# A nanobody interface with a Rap1a immunity protein domain

The starting design is a 120-residue nanobody (VHH) that sits against its target through all three CDR loops, with a small contribution from the framework. The target is a Rap1a immunity protein domain-containing protein from Alphaproteobacteria. All structures and binding effects are computer predictions, not measurements.

Target sequence: MRKSSLAQIAAITAIAFASSMPTYAASESVKTKEFLTYDYASQEYFIKLTINTATVIATQIRPDMAQCIASWYGDTPAETKKKDAEILATMKRLPETYPSAVLIAILQKHCGKFGK

Starting design: QVQLQESGGGLVQPGGSLRLSCAASGLSDDVDFESWYRQAPGKERELVATTFSSGFYEQYADSVKGRFTISRDNAKNTVSLQMNSLKPEDTAVYYCNLVDLEEEGADEYWGQGTQVTVSS

The two are predicted to dock like this:
């Protein structure tokens, strides 16, 4: 029969709440210059996801913009691959910004602004 | 021809404030990105703050968050940088930068720079 030597260990109460509050905001995402070092499949996935999301949002609030984005980006692999390359080339000019900000600015340049 | 003119630099004590302004002339179109960069002696130029053309989103270097504020005055066609709680480490030449996205790339414009010196 073994005796438990841990039954008498006093509990240590840690009182450490928001006294050291590092702020982690969603806006601290990767910068464009780092995004451009990712492999092409990752870049392509991000671009397509962001455009699809922007189109879904625009369908609800700006249907004319949603139509424009879909027409501008294209729907064949050849069309979208060409647009992805143009988007990536523009991102190279803005290495210190966020890739999502550059992509949204490109869509708004071509198709009008989400907010009026 | 596009010209950018920075103003508002100078000498200030630690903890002080300055407001930089960038006036643009010769632009026929709205720009998409408006930024402030800085370069200290012996260091590379670094981004300080960016605003997107509508003021929809703002981006700041970690070293200036909470102390600096970028803003745009559409009536005066100016972009400004309010710099509060200045530190000796903020001493640099500050440059205005504008980017206008084009169908196949972007046009960039740079000012001549304005000196900010934070010293007691």
């Amino acid at each position: 029969m073994r005796k438990s030597s841990l039954a008498q260990i006093a509990a240590i109460t840690a009182i450490a709440f928001a006294s050291s509050m590092p702020t982690y905001a969603a806006s601290e995402s990767v910068k464009t210059k780092e995004f451009l070092t990712y492999d092409y499949a990752s870049q392509e996935y991000f671009i397509k996801l962001t455009i699809n999301t922007a189109t879904v949002i625009a369908t609800q609030i700006r249907p004319d913009m949603a139509q424009c984005i879909a027409s501008w980006y294209g729907d064949t692999p050849a069309e979208t691959k060409k647009k992805d390359a143009e988007i990536l080339a523009t991102m190279k000019r803005l290495p210190e910004t966020y890739p999502s900000a550059v992509l949204i600015a490109i869509l708004q340049k071509h198709c009008g602004k989400f907010g009026k | 021809q596009v010209q950018l003119q920075e103003s508002g630099g100078g000498l200030v004590q630690p903890g002080g404030s300055l407001r930089l302004s960038c006036a643009a002339s010769g632009l026929s179109d709205d720009v998409d990105f408006e930024s402030w960069y800085r370069q200290a002696p012996g260091k590379e130029r670094e981004l300080v703050a960016t605003t997107f053309s509508s003021g929809f989103y703002e981006q700041y270097a970690d070293s200036v968050k909470g102390r600096f504020t970028i803003s745009r005055d559409n009536a005066k066609n100016t972009v400004s940088l309010q710099m509060n709680s200045l530190k000796p480490e903020d001493t640099a030449v500050y440059y205005c930068n504008l980017v206008d996205l084009e169908e196949e790339g972007a046009d960039e414009y740079w000012g001549q720079g304005t000196q900010v010196t934070v010293s007691s």

Numbering is sequential along each chain and follows no antibody scheme. Binder F33 in CDR1, with V99 and L101 in CDR3, covers a hydrophobic patch formed by target L94, V102, A105 and I106. Binder D32 and D100 form salt bridges with target K109. In CDR2, F52 rests on target A101, Y57 and Q59 lie against target Y98, and Q59 hydrogen-bonds to the backbone of target E96, a residue that framework L47 also touches. Binder E103 meets target H110, and binder A106 meets target R93.

Each round applies one or more swaps to the running best and is compared with it.

## CDR1 and CDR2 around target L94 and Y98

Round 1 combines F33→Q and Q59→S, and ranks far worse than the starting design. No reliable pose emerges, so the new contacts are unknown. Glutamine is probably a poor substitute for a ring on the hydrophobic patch, and serine may be too short to reach the target E96 backbone, but neither swap can be blamed alone.

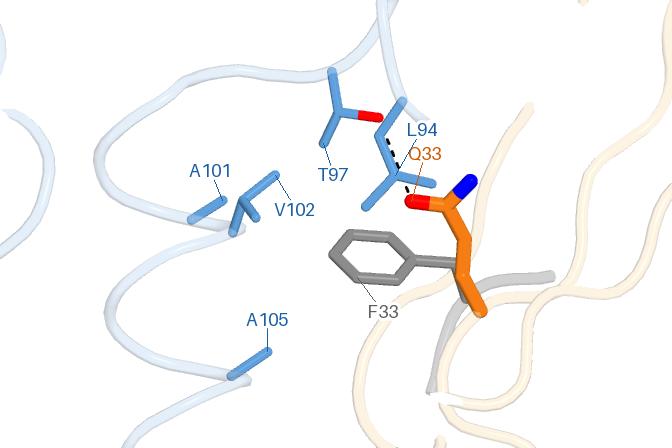
F33→Q beside target L94, T97, A101, V102 and A105, with the old side chain gray, the new one orange and target residues blue. Dashes in these pictures mark polar contacts in a single prediction; only those that persist from model to model count as bonds in the text.

In round 2, Y57→D is predicted to diminish binding. The tyrosine lies against target Y98, whereas aspartate finds no lasting partner. Binder F56 gains contact with target A101, but binder A106 stops resting against target R93. Losing the aromatic pairing is a plausible cost, and the starting design stays.

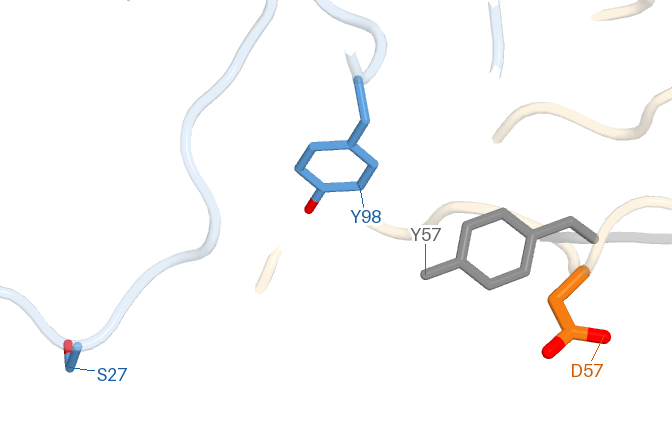
Y57→D with target S27 and Y98.

## CDR3 beside target T90

Round 3 makes E104→G, which is predicted to boost binding greatly and becomes the running best. The glutamate has no stable contact, while the glycine backbone hydrogen-bonds to T90 on a target helix. The backbone of binder E102 now does likewise, and binder F52 reaches target I104. Glycine, flexible and without a side chain, probably lets the loop settle closer to the helix.

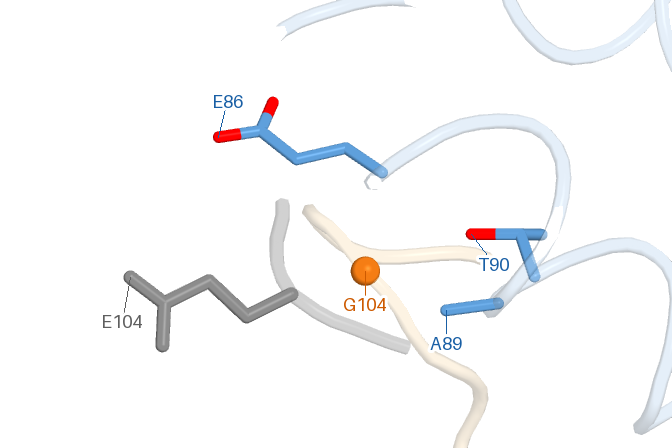
E104→G with target E86, A89 and T90.

## CDR2 and the target's loops

Q59→I, in round 4, is disfavored by the calculation. Isoleucine keeps contact with target Y98 and adds T97, but its hydrocarbon side chain cannot reproduce the hydrogen bond to the target E96 backbone. Binder F52 also leaves target I104. The polar bond seems worth more here than extra nonpolar contact.

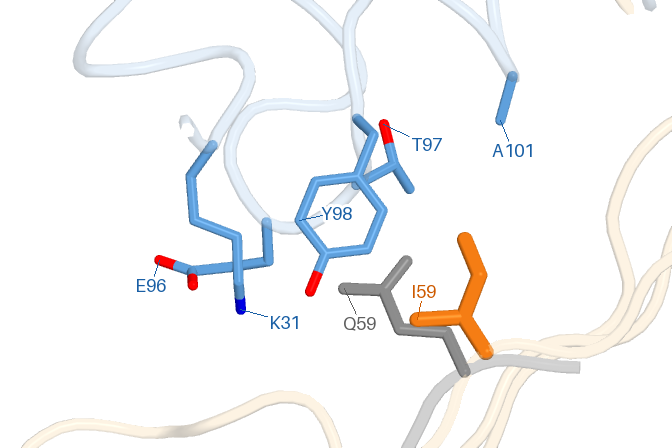
Q59→I with target K31, E96, T97, Y98 and A101.

Round 5 introduces S54→K, which ranks about the same and is not kept. Serine has no persistent contact here, and lysine only grazes target K113, suggesting a peripheral position with room to spare.

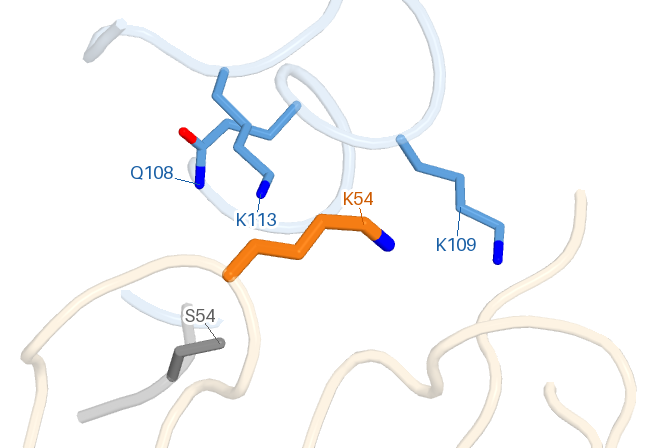
S54→K with target Q108, K109 and K113, the old binder overlaid on the new pose.

## CDR3 along the target's helices

In round 6, L101→D ranks worse. Leucine nestles against target T90, A105 and I106. Aspartate gives up A105 but hydrogen-bonds to target T90 and H110 and, through its backbone, to K109. The pose shifts, and although some new contacts form elsewhere, binder E102 and G104 lose their backbone bonds to target T90. The added polar bonds apparently fail to repay that loss and the cost of placing a charge on a hydrophobic surface.

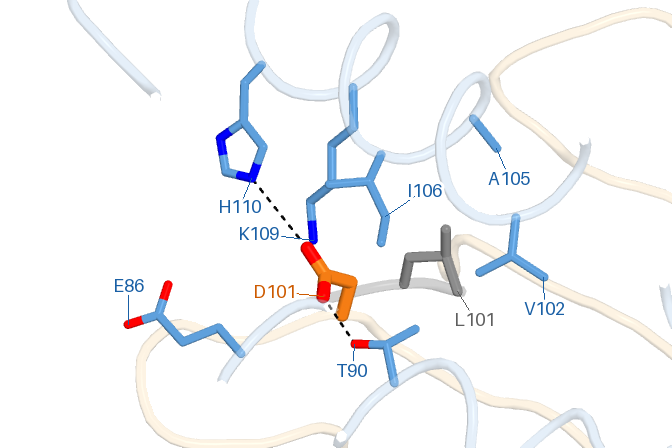
L101→D with target E86, T90, V102, A105, I106, K109 and H110.

Round 7 tests G105→F, and the swap is predicted to be damaging. Both residues bond to target T90 through the backbone, and the ring adds no contact, while binder F52 parts from target I104. The local contacts do not explain the decline, though the loop may need glycine's flexibility.

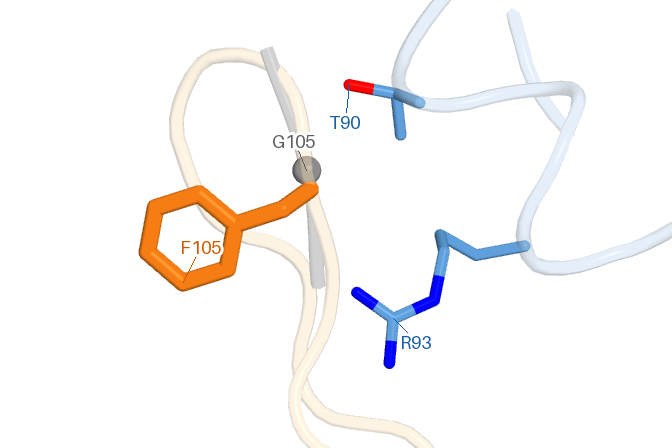
G105→F with target T90 and R93.

## CDR2 over target A101 to Q108

F52→M, in round 8, is favored by the calculation and carried forward. Phenylalanine touches target I104 and A105; methionine keeps both and extends to A101. Binder S54 also gains a hydrogen bond to target Q108. A flexible hydrophobic chain may follow this helix surface more closely than a rigid ring.

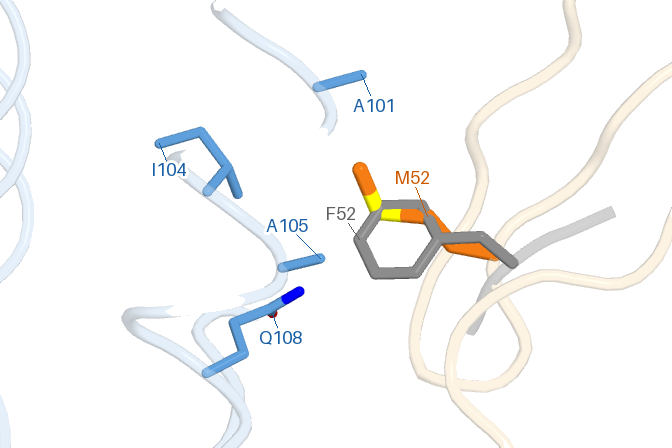
F52→M with target A101, I104, A105 and Q108.

## Around target E86, R93 and K109

Round 9 pairs D32→N with G104→E and is predicted to diminish binding sharply. Neutral asparagine loses the salt bridge to target K109 and only brushes it. The restored glutamate sits against target E86, a like charge, and the backbone bonds from binder positions 102 and 104 to target T90 disappear. So does a salt bridge between binder E108 and target R93. Both swaps plausibly contribute, in unknown shares.

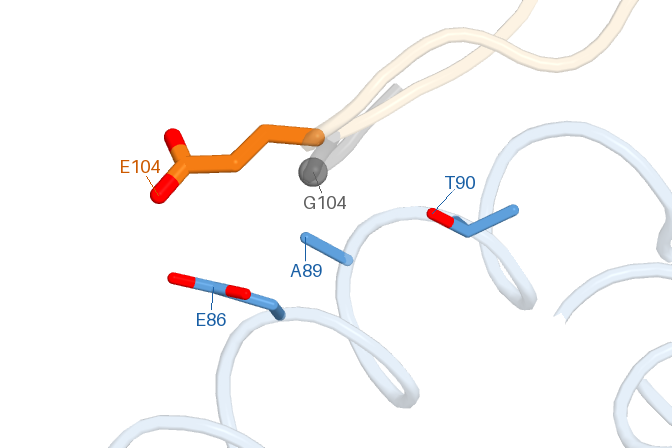
G104→E with target E86, A89 and T90.

Round 10 brings E103→D and E108→H, which together rank better and give the new running best. Aspartate remains near the like charge of target E86 but adds a hydrogen bond to target H110. Histidine replaces the salt bridge to target R93 with close contact and a hydrogen bond to its backbone. Binder S54 loses its bond to target Q108. The new CDR3 bonds may explain the gain, but neither swap is tested alone.

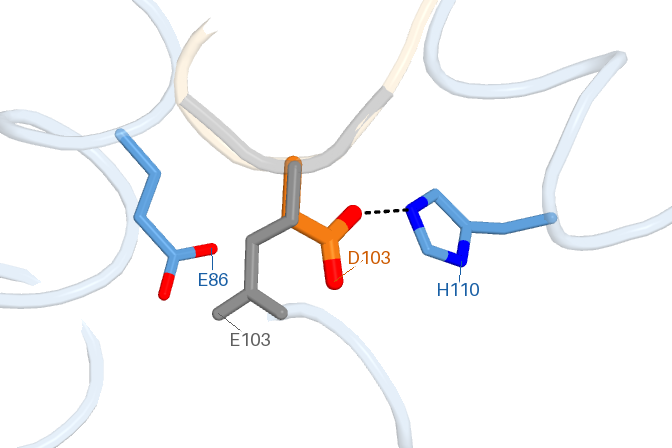
E103→D with target E86 and H110.

In round 11, F33→M with D103→L is disfavored by the calculation. Phenylalanine covers target L94, A101, V102 and A105, whereas methionine merely skims L94, T97 and A105. Leucine trades the bond to target H110 for contact with target W72, K83, E86 and I87, and binder S54 and G104 gain hydrogen bonds. Poorer coverage of the hydrophobic patch may outweigh these additions, although the effects of the swaps cannot be separated.

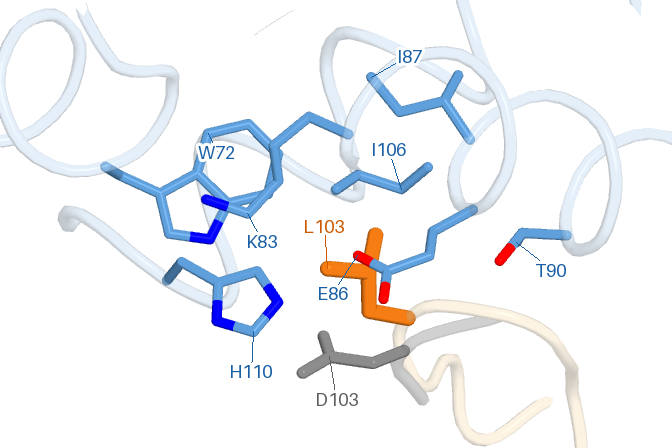
D103→L with target W72, K83, E86, I87, T90, I106 and H110.

D100→V, in round 12, is predicted to be tolerated, with no clear change, and is not adopted. The salt bridge to target K109 gives way to a glancing touch. This bridge appears dispensable, perhaps because binder D32 pairs with the same lysine.

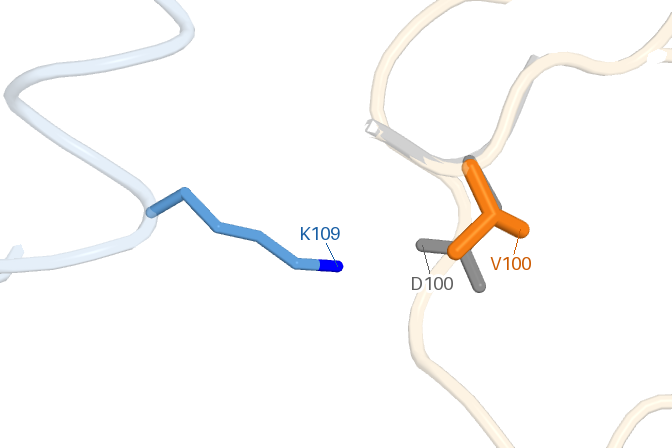
D100→V with target K109.

Round 13 combines S53→Y and G104→I, and the pair ranks worse. In CDR2, serine's faint contact with target K113 is lost, and tyrosine finds no replacement. Isoleucine leans on target E86, while binder positions 102 and 104 lose their backbone bonds to target T90 and binder D103 loses its bond to target H110.

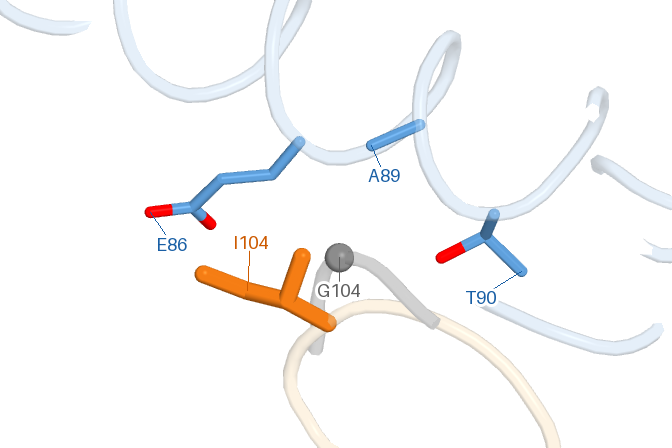
G104→I, from the paired swap, with target E86, A89 and T90.

Round 14 makes G104→I alone, and this is predicted to diminish binding. Isoleucine again meets target E86, and the same bonds to target T90 and H110 vanish, so these losses do not require S53→Y. Because charged glutamate and nonpolar isoleucine both fare worse than glycine, the likely problem is bulk or reduced backbone freedom, beyond any charge repulsion.

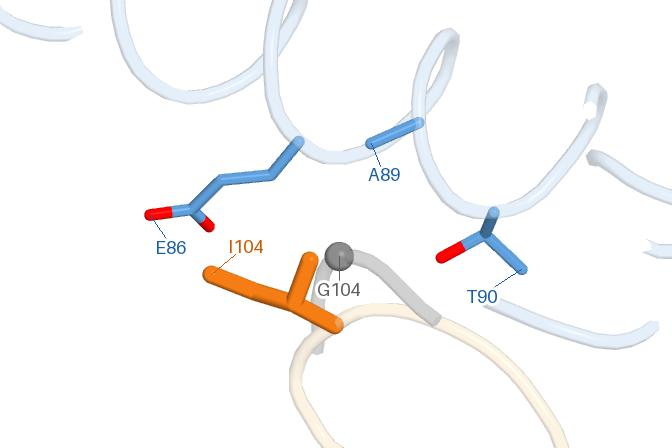
G104→I alone, with target E86, A89 and T90.

## Contacts with target L94 and K113

In round 15, V99→P is predicted to be severely damaging. Both residues touch target L94. Binder L101 gains contact with target T90 and L94, and binder M52 loses target A101. These modest changes do not account for so large a drop. Proline restricts the backbone and lacks an amide hydrogen, so it may strain the base of CDR3.

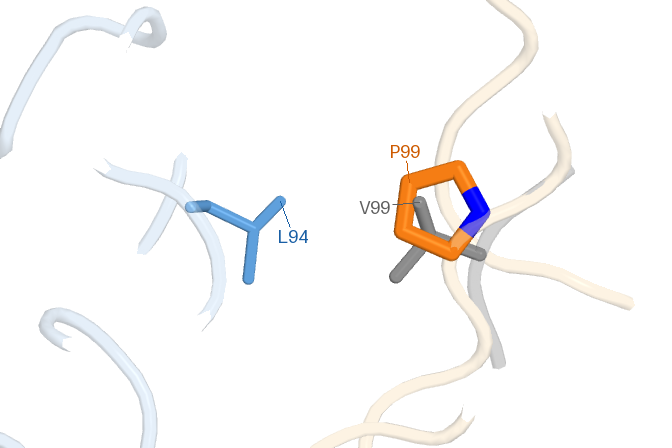
V99→P with target L94.

Round 16 tries S54→Y, which ranks about level with the running best and is not retained. Serine and tyrosine both rest against target K113, while binder H108 loses its packing against target R93. As with lysine, the larger side chain brings no evident benefit.

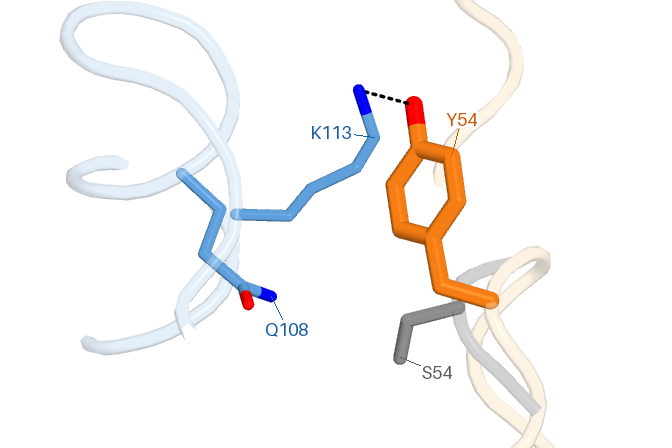
S54→Y with target Q108 and K113.

## The interface as a whole

The overall best design is that of round 10. It carries F52→M, E103→D, E104→G and E108→H, ranks far better than the start, and has a confidently predicted interface.

Final design: QVQLQESGGGLVQPGGSLRLSCAASGLSDDVDFESWYRQAPGKERELVATTMSSGFYEQYADSVKGRFTISRDNAKNTVSLQMNSLKPEDTAVYYCNLVDLEDGGADHYWGQGTQVTVSS

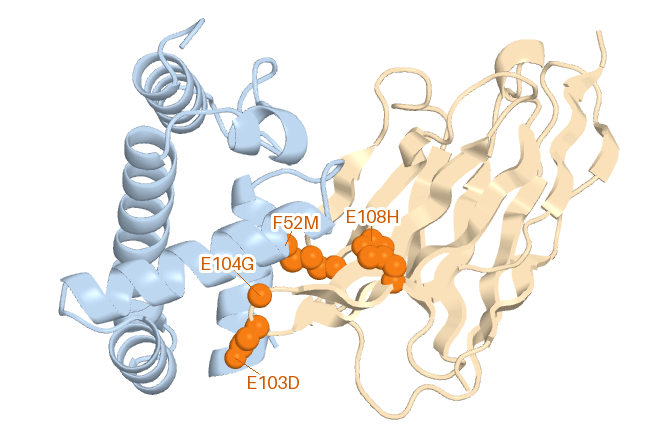
The whole final complex, with the target pale blue, the binder pale orange and side chains that differ from the start as orange spheres.

The predictions favor a binder that covers the target's hydrophobic surface at L94, A101, V102, A105 and I106 with nonpolar side chains. Here these are binder M52, V99 and L101, and probably F33, which is only replaced in paired swaps. Alongside them, the calculation prefers an aromatic residue at binder position 57 and a glutamine at 59 that can bond to the target E96 backbone.

In CDR3, the predictions favor glycine at 104 and 105, where the backbone itself bonds to target T90. Binder D103 and H108 are favored as a pair, offering hydrogen bonds to target H110 and R93. An acidic partner for target K109 at binder position 32 seems worth keeping, whereas positions 54 and 100 accept the swaps tried. The changes to avoid are aspartate at binder position 57 or 101, a purely nonpolar side chain at 59, bulk at 104 or 105, and proline at 99.